Editing a minibinder against a plant PRORP repeat region

The target is the pentacotripeptide-repeat region of a PRORP domain-containing protein from Mesangiospermae.

Target sequence: MEERGISPSKVTYTILIDTFVRSGNMEKAFELHSSMEKSGLTTDVYTYGVLIHGLCITGNMKDALKLFRVMSEKQLNPNDVIYNTMIYGYCKQGSSYRALRLLKEMQDNGMVPNIASYALTIDILCKDGKLLEAEDMLAKMLGSGMKPSDSIYSTISKAKHKDILKVDIME

Starting binder, 80 residues: SSEKQEELFEVEEALDDAFEKNPEVYKEYEKVVEKARKAGGSKGIEKLIKILKEKLPEIYKENKGNIIEYLNQRVLSKAQ

Modelled complex:
């Protein structure tokens, strides 16, 4: 493409970056991102989202968070899709603390987490024995006007019975 | 600056690792964060620093020069 003396457009870079991310080649994706910036093209919210998504799928949550924070310093606000992607990544790693903290950050910034983000975070909080945090999350979900699924109520009810039994046996 | 943001990110990572391993410390810390965000003020910073000094002294020592800025910019800034 550059052999014709025509520099790729921002759209072309984003498509190529997305292609390499989908194929699992994060090294090439970041090479292209670097080339994009060297040619004077600014990285937008969509391209950051593609890179962050790739890092989250490959389990590189440290790098994902680093890039997520770079967005904020460049005055680019992460959108609800990027937040939900990060929360999903932390939930998959079993990090209830990081998922909860980022979900709260999303809310403090005026965004509403989607039903999947609430459900995944409640599930991992319950698995970690953080019942009070899970119940607080359910209350926030209700307060935002969302209707929790029966599976969310079942997850919390199951955790309540497990917690009560734990106190009776172990103190 | 880019160097400062890297330093603040390293503080964030170190604290996230420690809180994940020490949920009781996280509970105490988050209570103070919640209060400080509602009240808005520097008293919250002093209490948070005290918790970090007492409960996570290695992280406090390693990040002493950046702790206050991290707390102001990444933890309490939304209360302002």
């Amino acid at each position: 493409m550059e052999e014709r003396g025509i520099s790729p457009s921002k759209v072309t870079y984003t498509i190529l970056i997305d292609t390499f991310v989908r194929s699992g080649n994060m090294e090439k994706a970041f090479e292209l991102h670097s080339s994009m910036e060297k040619s004077g093209l600014t990285t937008d919210v969509y391209t950051y989202g593609v890179l962050i998504h790739g890092l989250c799928i490959t389990g590189n949550m440290k790098d994902a968070l680093k890039l997520f924070r770079v967005m904020s310093e460049k005055q680019l606000n992460p959108n609800d899709v990027i937040y939900n992607t990060m929360i999903y990544g932390y939930c998959k790693q079993g990090s209830s603390y990081r998922a909860l903290r980022l979900l709260k950050e999303m809310q403090d910034n005026g965004m509403v987490p989607n039903i999947a983000s609430y459900a995944l975070t409640i599930d991992i909080l319950c698995k970690d024995g953080k019942l009070l945090e899970a119940e607080d999350m359910l209350a926030k979900m209700l307060g935002s006007g969302m209707k929790p699924s029966d599976s969310i109520y079942s997850t919390i009810s199951k955790a309540k019975h497990k917690d009560i039994l734990k106190v009776d046996i172990m103190e | 600056s880019s160097e400062k943001q890297e330093e603040l990110f390293e503080v964030e990572e170190a604290l996230d690792d420690a809180f994940e391993k020490n949920p009781e410390v996280y509970k105490e810390y988050e209570k103070v964060v919640e209060k400080a965000r509602k009240a808005g003020g520097s008293k919250g910073i002093e209490k948070l620093i005290k918790i970090l000094k007492e409960k996570l002294p290695e992280i406090y020592k390693e990040n002493k020069g950046n702790i206050i800025e991290y707390l102001n910019q990444r933890v309490l800034s939304k209360a302002q």

All structures and effects described here are computational predictions, judged at the binding interface, and none has been measured.

The first step makes D16E and R37A in the starting binder, our initial parent sequence. In helix 1, D16 hydrogen-bonds to target Y97, packs against Y97 and R98, and forms a salt bridge with R101. In helix 2, R37 pairs with target D108 but lies near the like-charged K104. Together, the edits are predicted to disfavor binding strongly, and the parent stays. The variant cannot be placed reliably on the target. Alanine cannot keep a salt bridge and glutamate lengthens the reach of the acid, but this step cannot separate their effects.

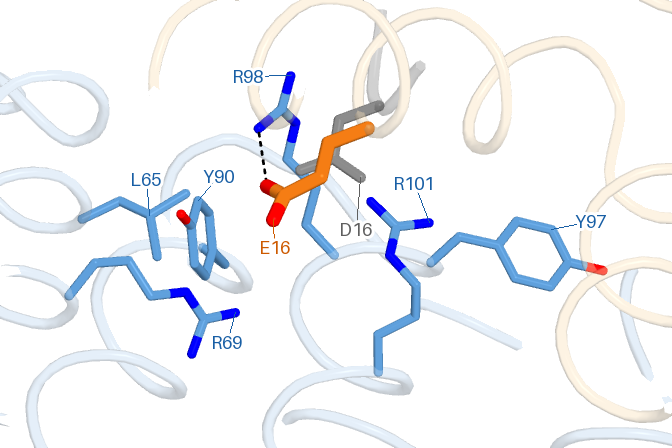
D16E, with the old side chain in gray, the new one in orange, and target residues including Y97, R98 and R101 in blue. These views use one predicted model apiece and draw its polar contacts as dashes; the discussion ignores those that don't recur across predictions.

Step 2 combines F9Q and R74Y. Binder F9, in helix 1, rests against target K62, L65 and K66, while R74, in helix 5, lies against the similarly positive target R69. Introducing the pair decreases predicted affinity, and it is dropped. No dependable bound structure emerges. One possibility is that polar glutamine poorly replaces a ring lying on leucine and the hydrocarbon stems of lysines.

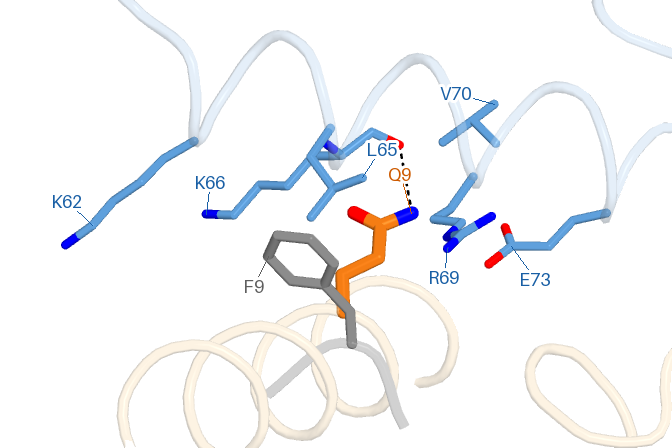
F9Q among target K62, L65, K66 and R69.

Step 3 changes the same residues with F9D and R74E, putting acids where the binder meets target K62, L65, K66 and R69. The edits make the modelled binder bind far worse, so the parent stands. Its placement is again uncertain. Acids might seem natural partners for these basic residues, but covering L65 with a charge may cost more than any pairing returns.

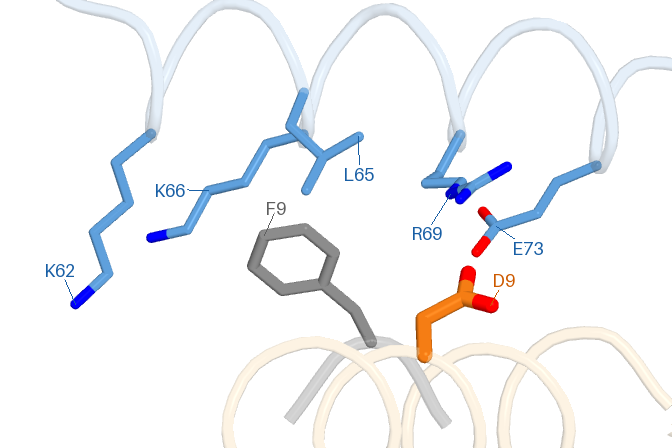
F9D with target K62, L65, K66 and R69.

Step 4 pairs F9E with D16E, altering the ring on target K62, L65 and K66 and the acid beside Y97, R98 and R101. In the prediction, this severely compromises binding, and neither edit is kept. There is no trustworthy pose to inspect. Every variant that has made position 9 polar has lost ground, although always with a second edit present.

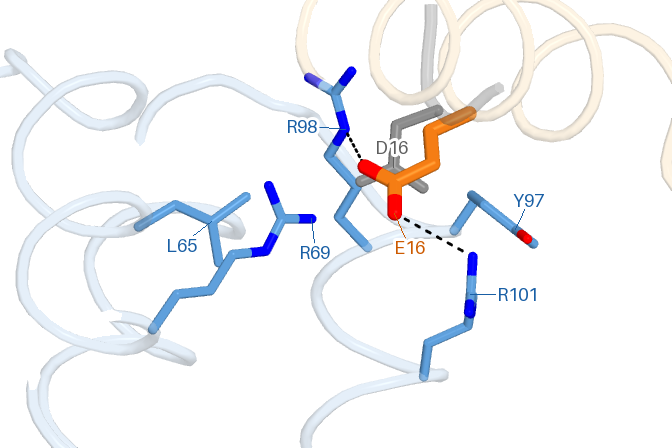
D16E near target Y97, R98 and R101.

Step 5 is Q5F, at a helix 1 glutamine that packs only against target E73. Taken on its own, Q5F is predicted to favor binding strongly, and it enters the parent sequence. The ring spreads across target K66, R69, V70 and E73. Nearby, binder F9 reaches target R69, and binder E10 gains a salt bridge with K62. The likely lesson is that a charged surface can offer nonpolar packing, here from a valine and the stems of long side chains.

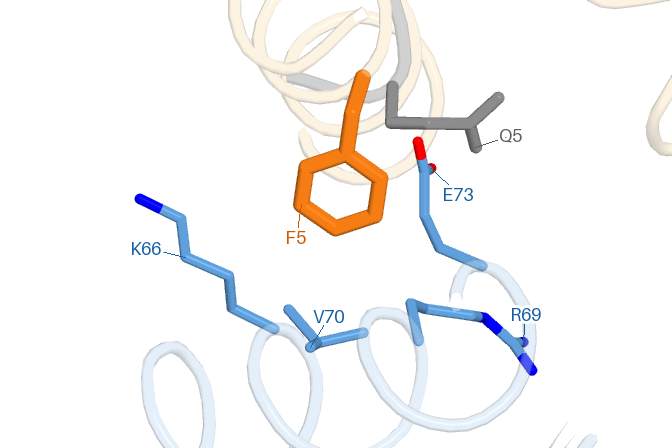
Q5F against target K66, R69, V70 and E73.

Step 6 tries D16E alone. In this parent, D16 hydrogen-bonds to target Y97, packs on Y97 and R98, and pairs with both R98 and R101. Introducing D16E leaves predicted affinity about unchanged, so aspartate stays. Glutamate lies along both arginines and keeps the R101 salt bridge, but gives up the R98 bridge and Y97. Small gains and losses around it seem to balance. This suggests that the partner edits drove the losses in steps 1 and 4, although the parent has since changed.

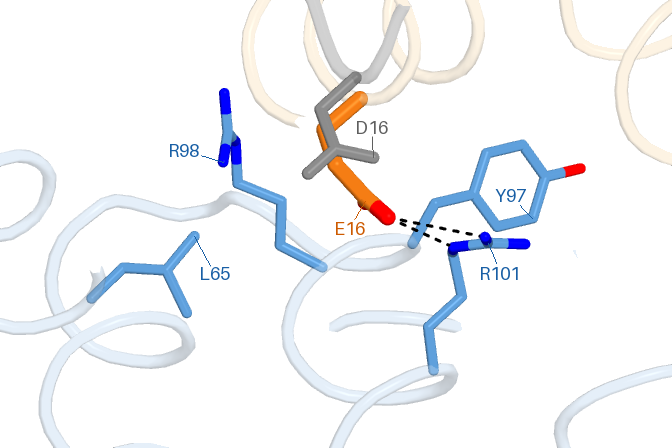
D16E beside target L65, Y97, R98 and R101.

Step 7 makes S1K and F5Y. Binder S1, at the N terminus, only grazes target E73, while F5 covers K66, R69, V70 and E73. The pair makes the binder bind worse in the model and is discarded. K1 remains peripheral, and Y5 keeps V70 and E73 but loses K66 and R69. The neighboring contacts gained in step 5 also disappear. The added hydroxyl may shift the ring, though its effect is not isolated.

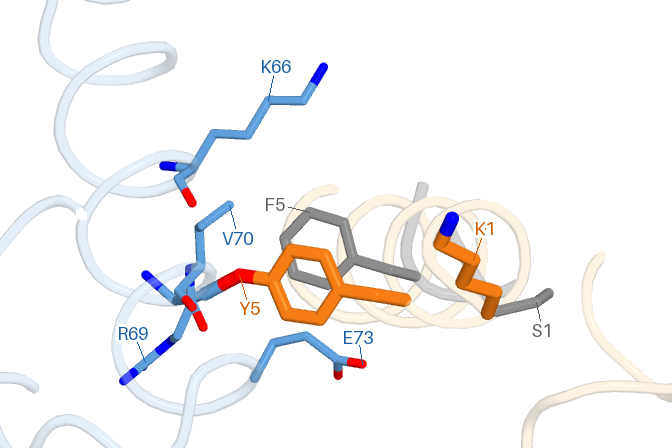
F5Y and S1K, with target K66, R69, V70 and E73.

Step 8 combines E13W and K27R. Binder E13, in helix 1, packs on target K62 and pairs with R98, whereas K27, in helix 2, has no lasting target contact. The prediction shows a boost to binding, and both edits join F5 in the parent sequence. W13 lies against target M61, K62, L65 and R98, with a backbone hydrogen bond linking it to R98. R27 packs on target L132 and E133 and forms a salt bridge with E133. Binder E20 also gains hydrogen bonds to the target backbone at S96 and Y97. Broader nonpolar burial and a new ion pair are both plausible contributors, and neither edit can claim the gain alone.

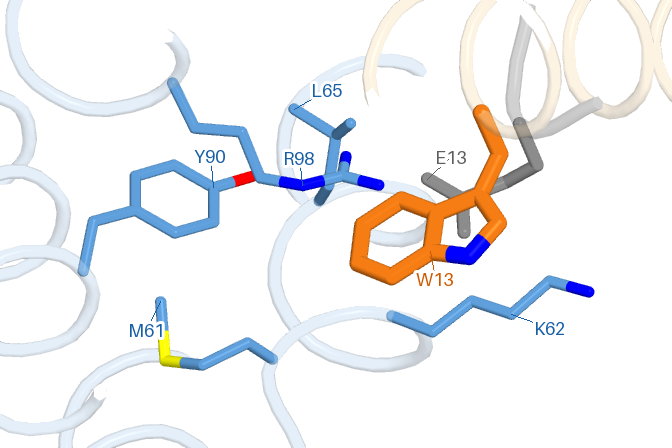
E13W among target M61, K62, L65, Y90 and R98.

Step 9 returns to D16E, with D16 now packing on target R98 and pairing with R98 and R101. By itself, the edit is predicted to be binding-neutral, and the parent is retained. E16 keeps both salt bridges and adds packing on R101. The flexible arginines can apparently accommodate either length of acid.

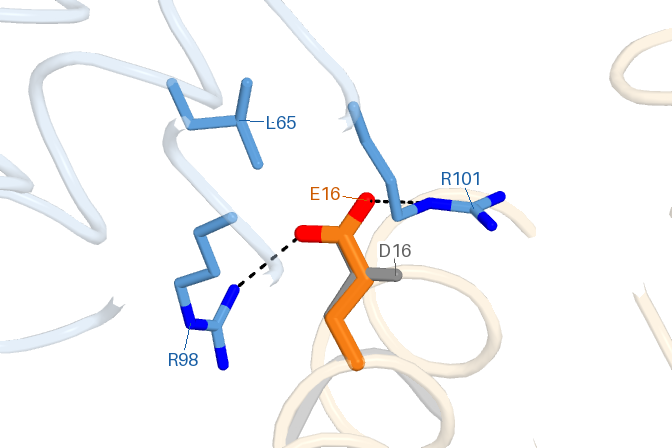
D16E with target L65, R98 and R101.

Step 10 makes F9L and D17I in helix 1, where F9 covers target K62, L65 and K66 and D17 pairs with target R98. Introducing them sharply lowers predicted affinity, and both are dropped. The model finds no convincing placement. Leucine offers less flat surface than phenylalanine, and isoleucine cannot form a salt bridge, so either could be responsible.

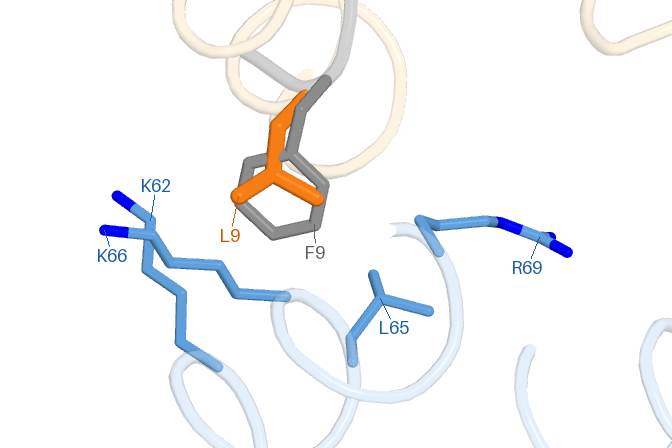
F9L against target K62, L65, K66 and R69.

Step 11 combines R74K and K78H. Binder R74 sits near the positive target R69, and K78, in the terminal loop, just brushes target E105. With these edits the binder is expected to bind about as before, so the parent is unchanged. K74 trades the like-charge encounter for a salt bridge with target E73, while H78 only skims D108. The new bridge may bring little because water competes well for exposed charges.

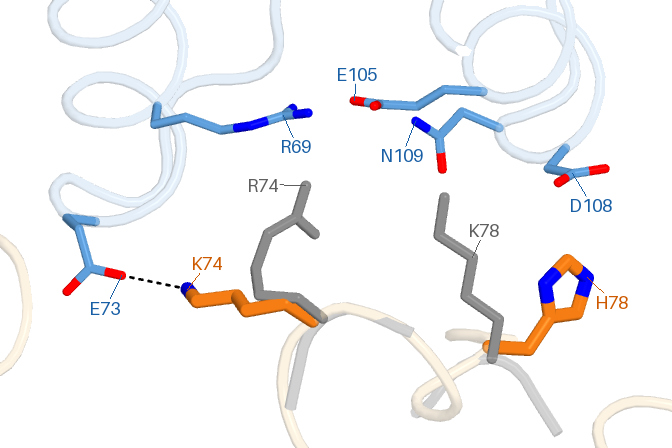
R74K and K78H, with target R69, E73, E105 and D108.

Step 12 is Y26E, at a helix 2 tyrosine that packs against target Y97 and R101. In the model, this edit badly compromises binding, and tyrosine stays. E26 still touches Y97 but loses R101, forming no salt bridge with it despite the opposite charge. Binder E20 also loses its packing on Y97 and its hydrogen bond to the R98 backbone. New contacts with Y97 from other binder residues do not compensate. The site seems to need a ring that fits against both Y97 and R101.

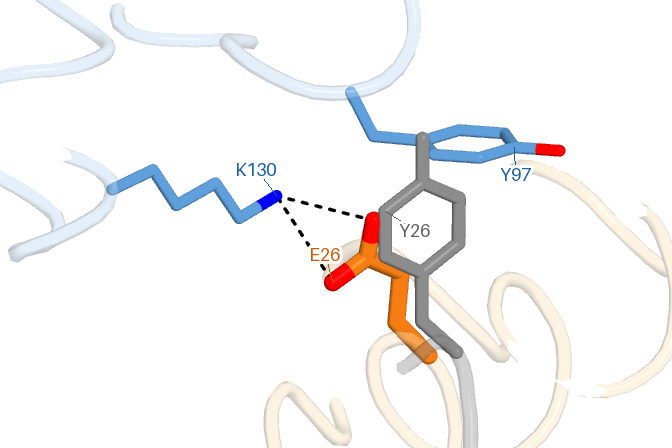
Y26E with target Y97 and K130, the old binder laid onto the new pose.

Step 13 makes F9Y, adding a hydroxyl to the ring on target K62, L65 and K66. Taken alone, F9Y is predicted to disfavor binding, and it is not kept. Y9 touches the same residues, so the contacts do not explain the loss. The hydroxyl may be costly to bury here.

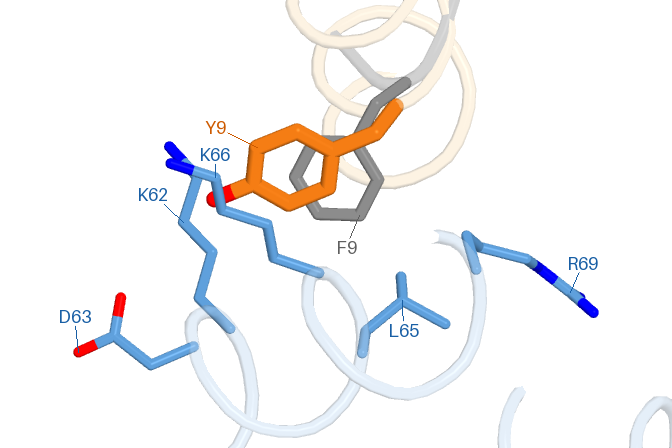
F9Y among target K62, D63, L65, K66 and R69.

Step 14 pairs E20V with R37W. In helix 1, E20 packs on target S95 and Y97, hydrogen-bonds to the backbone of S96, Y97 and R98, and pairs with K130, though it lies near the acidic D128. Binder R37 now has only a marginal contact with target D108. The edits greatly decrease computed affinity and are set aside. The bound arrangement is too uncertain to read. Valine's side chain cannot make any of those polar contacts, a likely cost, although the bulky W37 may also contribute.

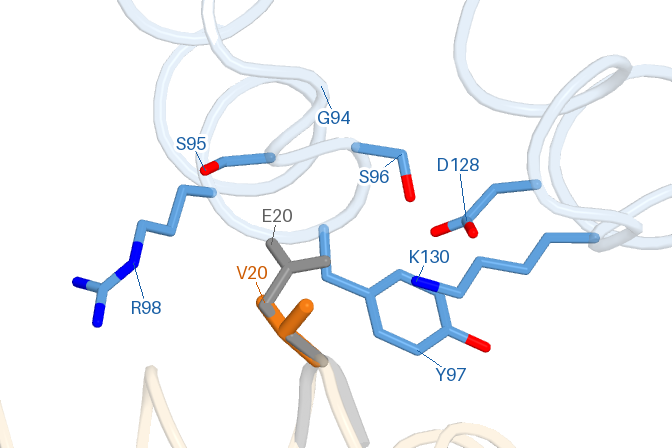
E20V with target S95, S96, Y97, R98, D128 and K130, the variant laid onto the earlier design's pose.

Step 15 makes P23Q and Y26W in helix 2. Both old residues pack on target Y97, and Y26 also meets R101. The pair makes the binder bind worse in the prediction, so the parent holds. Q23 exchanges its packing for a hydrogen bond to target S96, W26 keeps only Y97, and binder E20 loses its bridge to K130. As with Y26E, the R101 contact disappears, hinting that a larger ring is no substitute for the tyrosine's fit. Losing the proline may matter too.

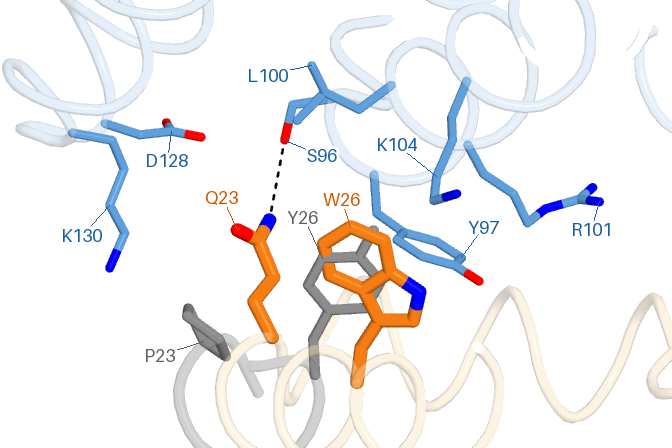
Y26W and P23Q, with target S96, Y97, R101 and K130.

Step 16 combines F9M and R37G, replacing the ring on target K62, L65 and K66 and the arginine at the edge of D108. The computed result is weaker binding, and the edits are dropped. M9 touches L65, K66 and R69 but leaves K62, binder F5 loses K66, and G37 makes no stable contact. Flexible methionine may support this patch less well than a ring, and glycine may loosen helix 2.

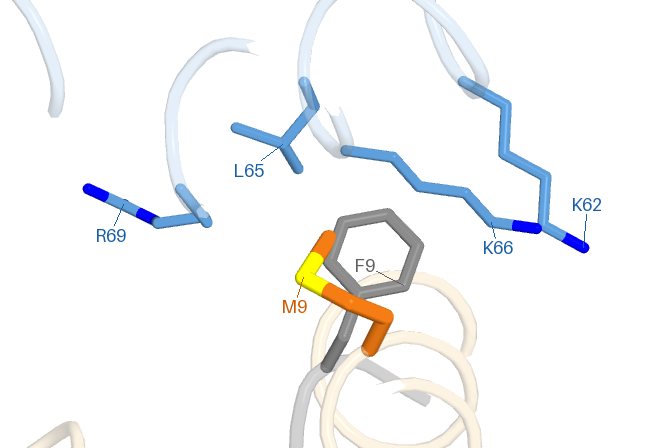
F9M with target K62, L65, K66 and R69.

Step 17 makes F19Y and E20Q in helix 1. F19 lightly touches target Y97 and R101, while E20 engages the S95 to R98 stretch and K130. Together, the edits are predicted to disfavor binding, and neither is carried forward. Y19 packs on R101. Q20 keeps Y97 and hydrogen-bonds to S96 and D128, but lacks the K130 bridge and the backbone bonds to S96 and R98. As with E20V, losing the carboxylate is a plausible cause, here despite relief of the repulsion from D128.

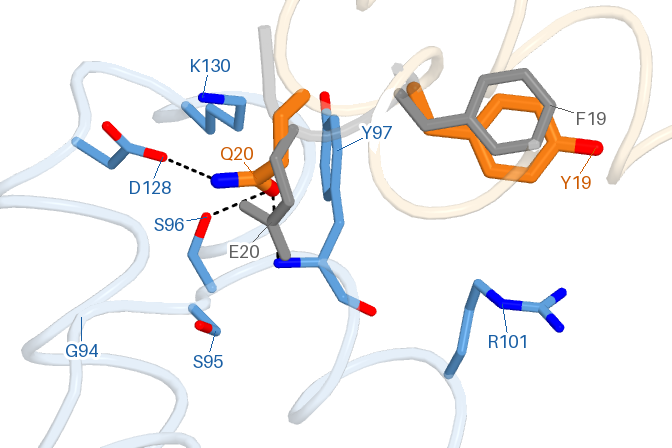
E20Q and F19Y, with target S96, Y97, R101, D128 and K130.

Step 18 pairs F19N with R27K. Binder F19 sits at the fringe of target Y97 and R101, and R27 packs on L132 and E133 and pairs with E133. Introducing these edits reduces predicted affinity by a large margin, and the parent stays. N19 packs on and hydrogen-bonds to Y97, but K27 makes no persistent contact, and binder E20 loses its bridge to K130. Arginine's reach and flat end may be what engages this patch, though removing the F19 ring could also unsettle the binder.

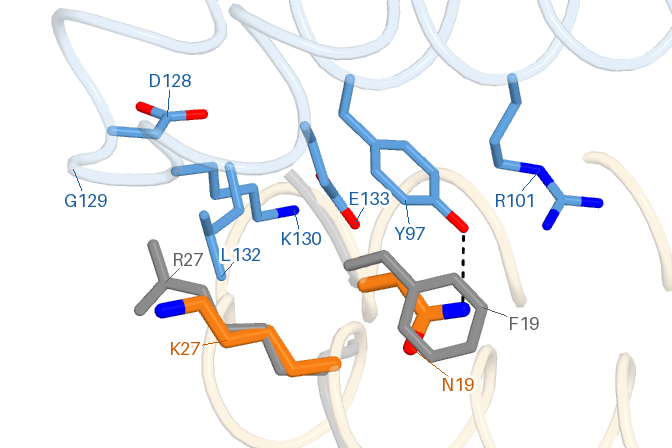
R27K and F19N, with target Y97, R101, K130, L132 and E133.

The best design overall comes from step 8 and carries Q5F, E13W and K27R. It is predicted to bind far better than the starting binder, with a confidently modelled interface.

Final sequence: SSEKFEELFEVEWALDDAFEKNPEVYREYEKVVEKARKAGGSKGIEKLIKILKEKLPEIYKENKGNIIEYLNQRVLSKAQ

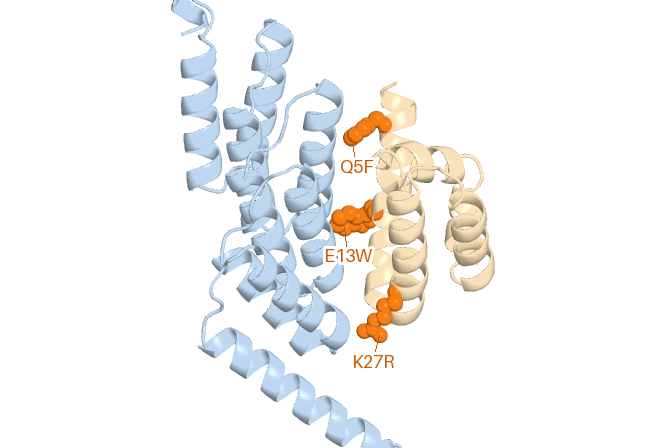
The final complex, with the target in pale blue, the binder in pale orange and the side chains that differ from the start as orange spheres.

For this target, the predictions favor an aromatic stripe along binder helix 1. Phenylalanine at position 5, the clearest single gain, covers target V70 and the stems of K66, R69 and E73. Phenylalanine at 9 and tryptophan at 13 continue the stripe over K62, L65 and M61. Acids around it meet the target's positive charges: E6 with K66, E10 with K62, E12 with R69, D17 with R98, and either aspartate or glutamate at 16 with R98 and R101. Glutamate is favored at 20, where it engages the target backbone from S96 to R98 and pairs with K130.

In helix 2, the models favor proline at 23 and tyrosine at 26 against target Y97, and arginine at 27 against L132 and E133, while E30 pairs with R101. The support for positions 13, 17, 20, 23 and 27 comes from paired edits and is less certain. The changes tried at 74 and 78 offer no predicted gain. The predictions argue against replacing interface rings with acids merely because basic residues are nearby, adding hydroxyls to the rings at 5 and 9, and removing the charge at 20.